The target was pantoate--beta-alanine ligase (AMP-forming) from Gammaproteobacteria.

Target sequence, possibly a single domain: MNNRTAEQRKIAPGLYKVLSSIADKLQAGERDLDEIIAIAGQELNEKGFRADDIQIRDADTLLEVSENSKRAVILVAAWLGDARLIDNKMVELA

Starting nanobody, numbered sequentially along the chain: EVQLVESGGGVVQPGGSLRLSCAASGFTLSDYLTYWYRQAAGIERELIASINSYGGADYVDSVKGRFTISRDNSENTMYLQMNSLRAEDTGLYYCTALDAANFGGLTRNPNPYWGQGTLVTVSS

The two are predicted to dock like this:
């Protein structure tokens, strides 16, 4: 669930779209995290970012996702020009 | 050297308000991903709010519209404004920070930092 204003979404719309794409895959039951992250990095680069890091973690512990994880948080750092942007999105897992 | 200190908890009646603070030392809070969590007795710890590097906030449904996360970079402090408090909001509230500056294979601490917690009790 995203509570961002329309103004905040305009700051980094491509970054938010990549976060949403990762969230959609996780919600659909995909669990190959290395593959999901690699695809997201490619998408960021195609949108004009320089991908710095992407992580998917258990939202309750901020540690690795496990079979018992109920929620995940998606963490992205990427450069747009000289600006380093850091964002996240929570997602319910199956 | 890295420290997060929560404050502002207390006892309040239903419908009341509290403002929690999370003061950070030893690092710049806006370079980190930061969250508020809460834990009620007998229940697992729950992520309730996050704020990103440019002020974007996200909330779980149970607090949306009642709680507001914010950050004052000049004070290196994150806040949680809690309005319309309910009995089920009772619990220990923690702030956390996860180091995003070390992404990409640089020096890093993969473990989040946690504060000690501040207790919020909502009772009539």
């Amino acid at each position: 669930m995203n509570n961002r204003t329309a103004e905040q979404r305009k700051i980094a719309p491509g970054l938010y779209k990549v976060l949403s794409s990762i969230a959609d895959k996780l919600q659909a039951g995909e669990r190959d995290l290395d593959e999901i992250i690699a695809i997201a990095g490619q998408e960021l680069n195609e949108k004009g970012f320089r991908a710095d890091d992407i992580q998917i973690r258990d939202a309750d512990t901020l540690l690795e996702v496990s079979e018992n994880s109920k929620r995940a948080v998606i963490l992205v750092a990427a450069w747009l020009g000289d600006a380093r942007l850091i964002d996240n999105k929570m997602v319910e897992l199956a | 050297e890295v420290q997060l200190v929560e404050s502002g908890g207390g006892v309040v009646q239903p419908g009341g308000s509290l403002r929690l603070s999370c003061a950070a030392s030893g690092f710049t809070l806006s370079d980190y991903l930061t969250y508020w969590y809460r834990q009620a007795a007998g229940i697992e710890r729950e992520l309730i709010a996050s704020i990103n590097s440019y002020g974007g906030a996200d909330y779980v449904d149970s607090v949306k519209g009642r709680f507001t996360i914010s950050r004052d970079n000049s004070e290196n402090t994150m806040y949680l404004q809690m309005n319309s408090l309910r009995a089920e909001d009772t619990g220990l509230y923690y702030c956390t920070a996860l180091d995003a500056a070390n992404f990409g294979g640089l020096t890093r601490n993969p473990n989040p930092y946690w504060g000690q917690g501040t207790l919020v009790t909502v009772s009539s």

All structures and effects on binding described here came from computation, not from experiment.

The first variant put S53I and F103L into the starting design, and predicted affinity fell. In the binder's CDR2, S53 had hydrogen-bonded to the backbone of target I86, whereas isoleucine only packed against that residue. In CDR3, leucine kept the phenylalanine's contact with target A77 but traded D52 and Q55 for L75. The pose shifted, and neither edit could be blamed alone. The starting design remained the parent, the best design so far and the base for further edits.

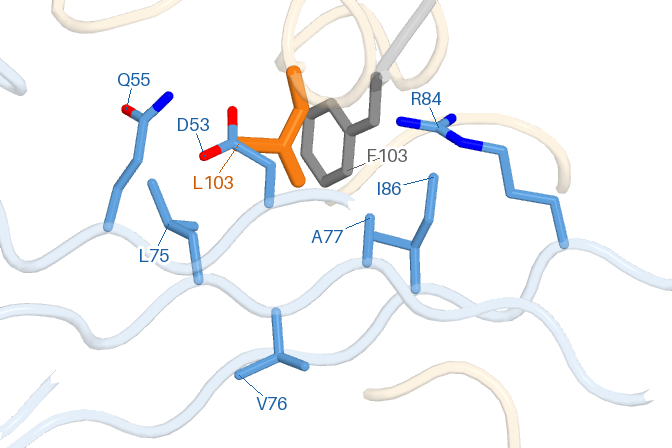
Binder edit F103L, with the old side chain in gray, the new one in orange, and target residues including Q55, L75 and A77 in blue. Here and below, any dashes link polar atoms that lie close in one sampled model; some don't hold up in repeat predictions, and the text doesn't count them.

D58S with P112A made the nanobody less likely to bind, by the model. Binder D58 had rested against target M90, and binder P112 against target L62. Both smaller replacements largely gave up those contacts, suggesting that lost packing was the cost.

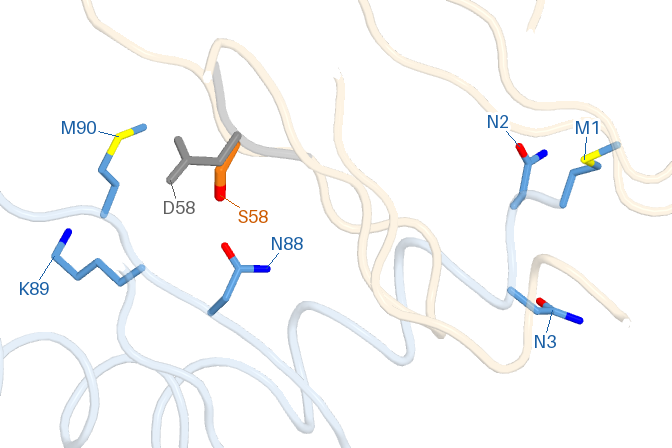
D58S with target N88, K89 and M90.

G56E and G104S left predicted affinity about the same, and neither was kept. Both binder glycines had only grazed the target, as did the new serine. The glutamate sat near the like charge of target D87, and binder Y54 lost its hydrogen bond to that residue in a shifted pose, with no evident net penalty.

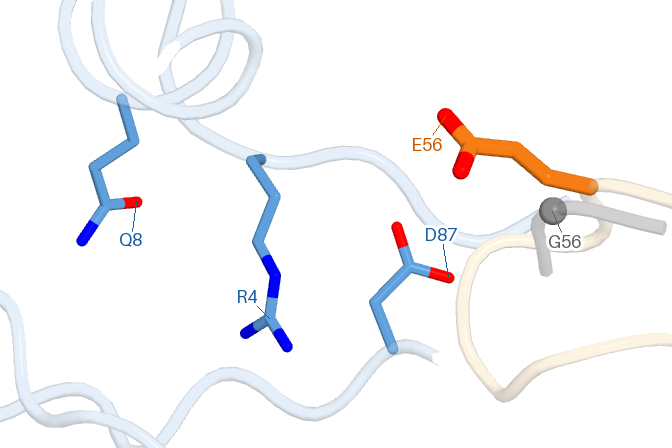
G56E with target R4, Q8 and D87.

For Y59L with L98Q, the predicted effect was negative. Binder Y59 had little contact to lose, but L98 had packed against target R57 and L75. Glutamine retained only the L75 contact, and its polar amide may have suited that greasy neighbor less well.

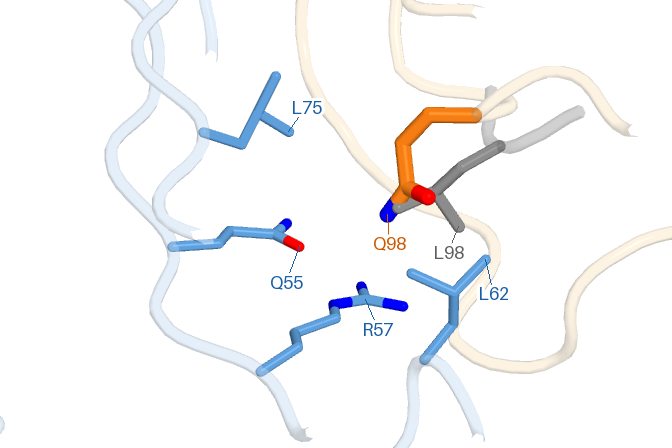
L98Q among target Q55, R57, L62 and L75.

Pairing S53L with F103L had a roughly neutral predicted effect, so the parent stayed. Like isoleucine earlier, leucine at binder position 53 lost the hydrogen bonds to target I86. This time, however, binder Y54 bonded to that residue's backbone, and the backbone of binder L103 bonded to target Q55, perhaps compensating. Only position 53 distinguished this variant from the first, so leucine was the better tolerated isomer in this setting.

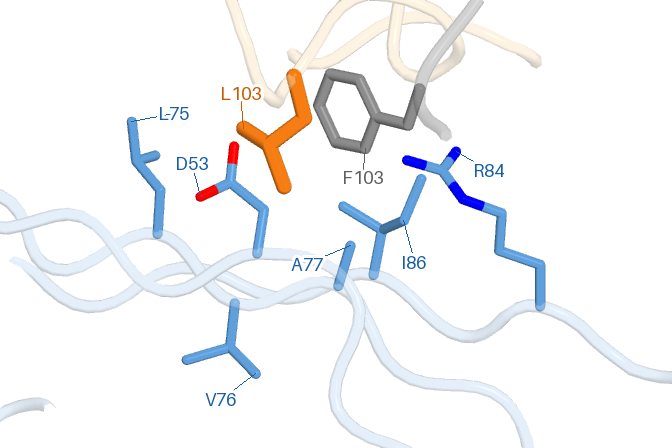
F103L with target L75, A77 and I86.

With G104T and P110L, predicted affinity rose sharply. Binder P110 had made a backbone hydrogen bond to target R57, and leucine packed against that arginine instead. The threonine only brushed target D53 and Q55. The pose also shifted: binder I51 gained a backbone hydrogen bond to target N88, binder D58 a salt bridge to target K89, and binder V60 contact with target R71, although some contacts with target L62 and D87 went.

Replacing a glycine and a proline changes which shapes a loop can adopt, so the benefit may have come from reseating the whole binder. This variant became the parent.

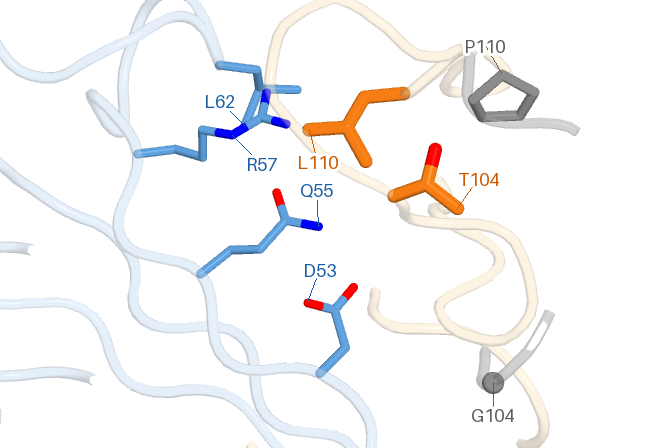
P110L and G104T with target D53, Q55, R57 and L62.

L98D and G105R had a strongly negative predicted effect. In the new parent, binder L98 lay against target L62, and binder G105 skimmed target Q55. The variant could not be placed reliably on the target, so the cost of putting a charge into a hydrophobic contact was only a plausible explanation.

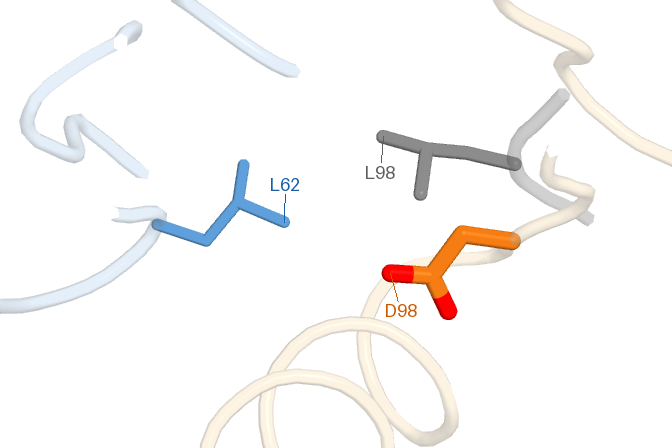
L98D with target L62.

Predicted affinity fell with Y35F and Y54A. Without its hydroxyl, binder residue 35 still met target N88 but no longer V73, while alanine at 54 removed the ring that had lain against target Y16. The recently gained hydrogen bond to target N88 and salt bridge to K89 disappeared too.

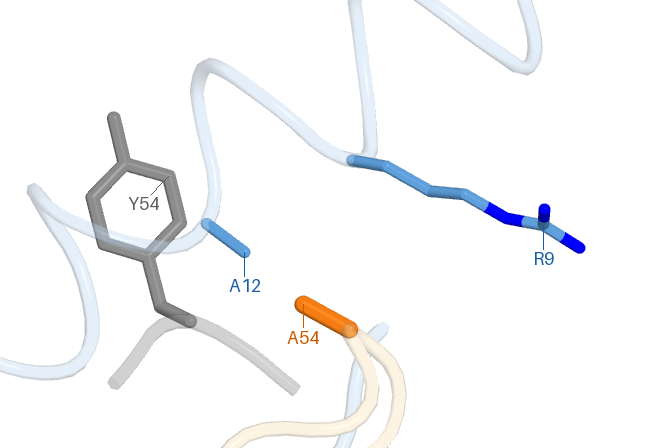
Y54A with target R9 and A12.

The variant carrying D58F and Y59K was far less likely to bind, by the model. Binder D58 had paired with target K89, hydrogen-bonded to the backbone of target M90 and packed against it. Phenylalanine, uncharged and nonpolar, kept none of this. Binder Y59 had been marginal, which made position 58 the likelier cause.

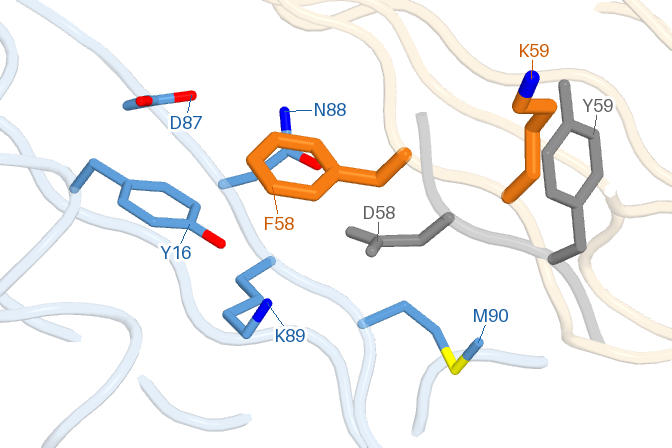
D58F and Y59K with target N88, K89 and M90.

Y54L together with Y59N brought a steep fall in predicted affinity. Leucine did not reproduce binder Y54's packing on target Y16, hinting that the site needed an aromatic ring's shape and reach. Binder residue 59 stayed at the fringe of target M90, though an indirect cost there could not be excluded.

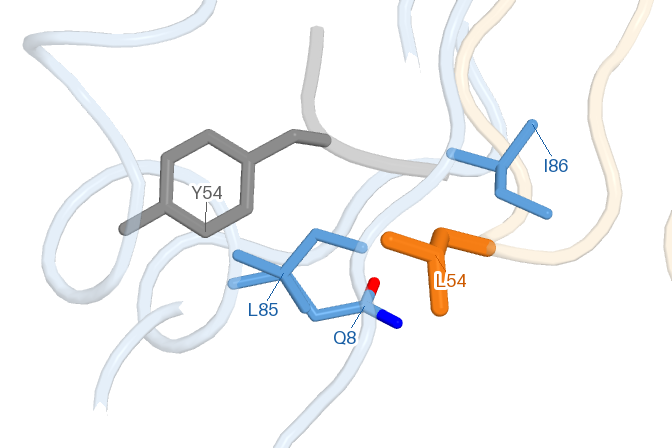
Y54L with target Q8, L85 and I86.

After A101R and L106E, predicted affinity was essentially unchanged, and the parent was retained. Binder residue 101 only grazed target R84 in either form, and 106 had no lasting target contact. The new charges were probably tolerated because they stayed outside the packed interface.

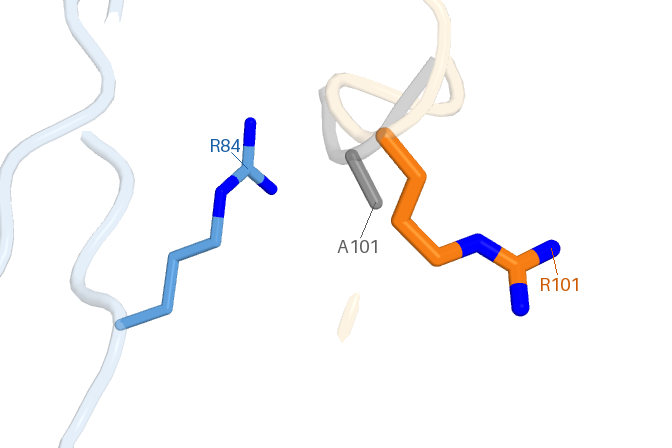
A101R beside target R84.

The predicted effect of N52T and D58Q was negative. Binder residue 52 remained loosely near target D87 and N88. Glutamine at 58 preserved the hydrogen bond and packing with target M90 but, being neutral, could not form the salt bridge to K89. That suggested the charge itself mattered, although binder D61 also lost its backbone bond to target E92.

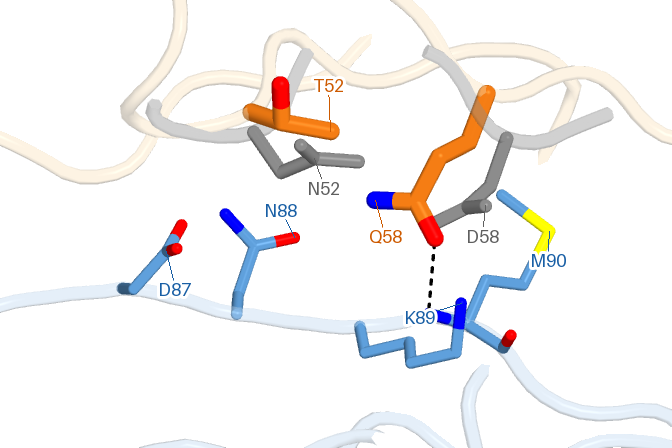
D58Q and N52T with target D87, N88, K89 and M90.

L98F plus A101E made binding much less likely, by the model. The local contacts did not explain it: phenylalanine still packed on target L62, and glutamate hardly met target R84. Elsewhere, binder I51 lost its bond to target N88 and binder L110 left target R57, possibly because the larger ring disturbed the fit.

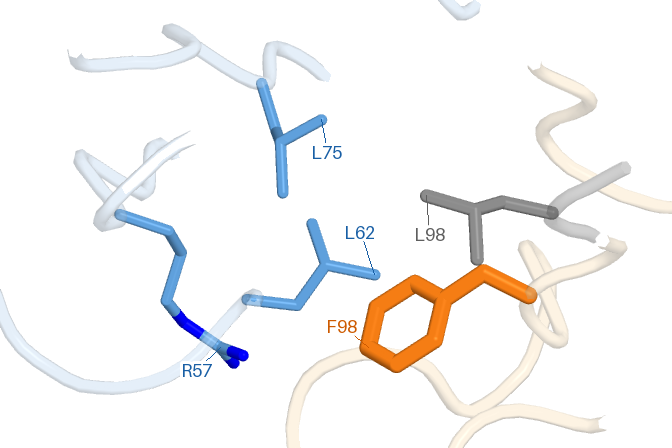
L98F with target R57, L62 and L75.

When D58G was combined with A101R, predicted affinity fell heavily. Glycine gave up the salt bridge to target K89 and the hydrogen bond to M90, and a new backbone bond from binder R101 to target R84 did not make up for them. Since A101R had been tolerated in another pairing, suspicion again fell on position 58.

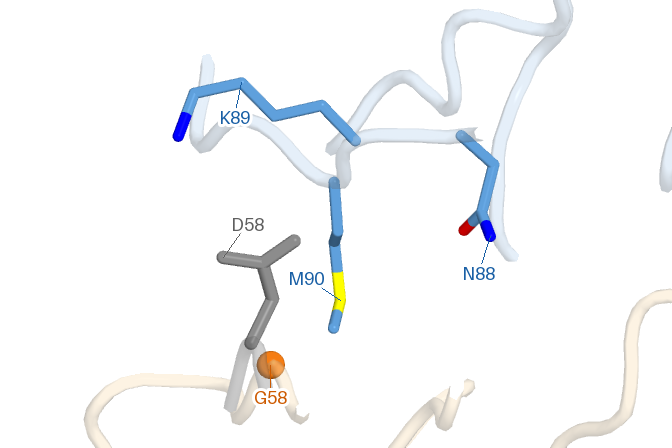
D58G with target N88, K89 and M90.

F103I and G105S had a positive predicted effect. Binder F103 had packed against target Q55 and L75. Isoleucine contacted the nonpolar pair L75 and A77, and its backbone hydrogen-bonded to target R84. The serine only skirted target D52 and D53, so a better fit at 103 seemed the likelier source of the gain, which came even as binder R108 approached the like charge of target R57. Both edits passed into a new parent.

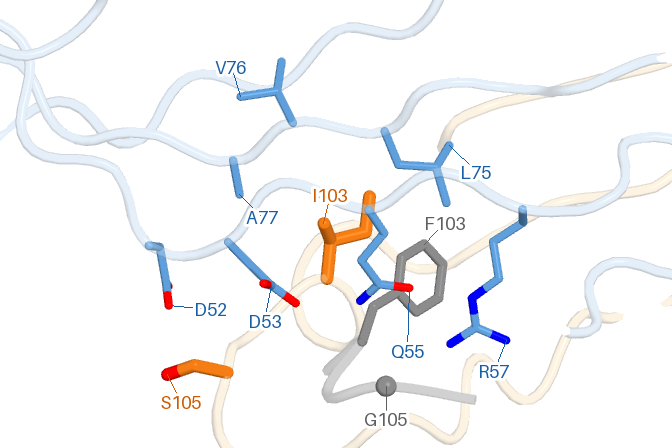
F103I and G105S with target D52, D53, Q55, L75 and A77.

I103H with R108W sent predicted affinity sharply down. The more polar histidine lost the packing on target L75 and A77 and the bond to R84. Binder R108 had supplied a backbone bond to target R57 and a salt bridge to E64. In a shifted pose, tryptophan instead spread across target D53, Q55 and L75 through A77, but these broad new contacts apparently could not replace the old ones.

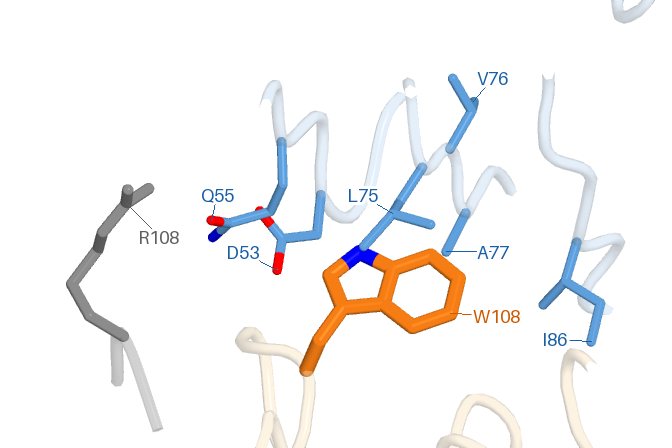
R108W with target D53, Q55, L75, V76 and A77.

A variant with D31P and Y59F was about as likely to bind as the parent, by the model, and was not adopted. Both binder positions made only glancing contact before and after. Phenylalanine stayed near target M90, suggesting that the tyrosine's hydroxyl was dispensable.

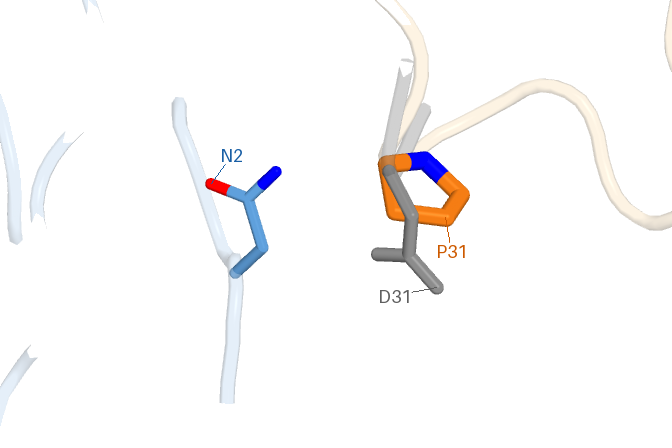
D31P beside target N2.

For D31M and A100S, the predicted effect was strongly negative. Binder residue 31 remained peripheral. Binder A100 had packed against target I86 and made a backbone bond to R84, whereas serine lost both and lay against target L75. The pose moved, and binder Y35 and I51 lost their contacts with target N88. A hydroxyl may have been unwelcome in the alanine's nonpolar niche.

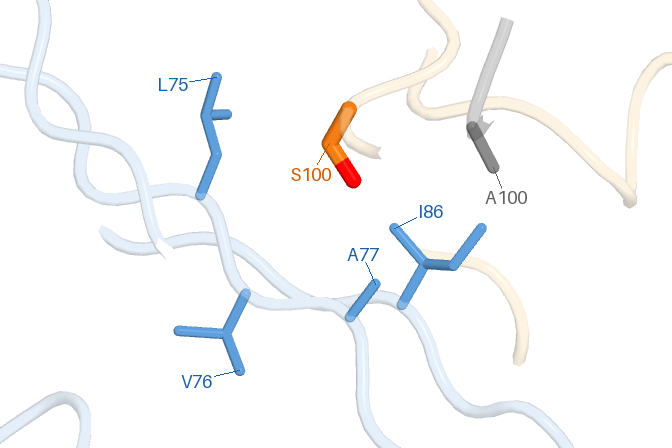
A100S with target L75, V76, A77 and I86.

The best design overall carried F103I, G104T, G105S and P110L, with a confidently modelled interface and predicted affinity far above that of the start.

Its sequence: EVQLVESGGGVVQPGGSLRLSCAASGFTLSDYLTYWYRQAAGIERELIASINSYGGADYVDSVKGRFTISRDNSENTMYLQMNSLRAEDTGLYYCTALDAANITSLTRNLNPYWGQGTLVTVSS

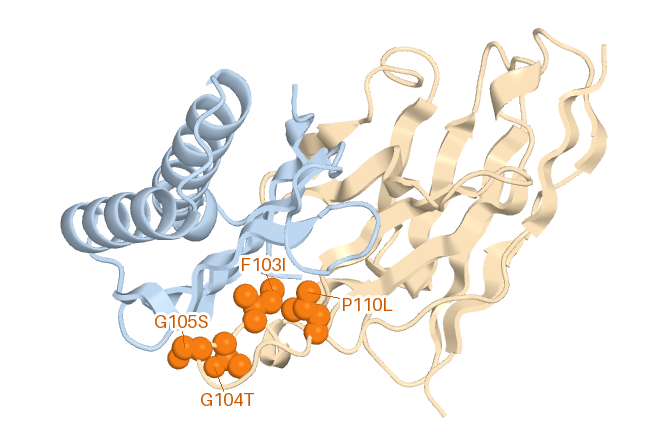
The whole final complex, with the target in pale blue, the binder in pale orange and the side chains changed from the start as orange spheres.

Taken together, the predictions favored a binder that combined polar anchors along target I86 to M90 with nonpolar packing around target L62, L75 and A77. Because edits came in pairs, the preferences at individual positions remained inferences. In the binder's CDR2, they pointed to aspartate at 58 for target K89 and M90, tyrosine at 54 for target Y16, and a pose that let the backbone of I51 bond to target N88. In CDR3, they pointed to leucine at 98 and isoleucine at 103 around target L75, alanine at 100 against target I86, and proline at 112 against target L62. They also favored binder R108 opposite target E64, and binder T104 with L110, which in the final complex hydrogen-bonded to target D52 and packed on target R57 and L75, respectively.

The predictions argued against removing the binder's charge at 58 or its ring at 54, making 98, 100 or 103 polar, and placing bulky aromatics at 98 or 108. Peripheral binder positions such as 31, 101 and 106 tolerated some substitutions but offered no predicted gain.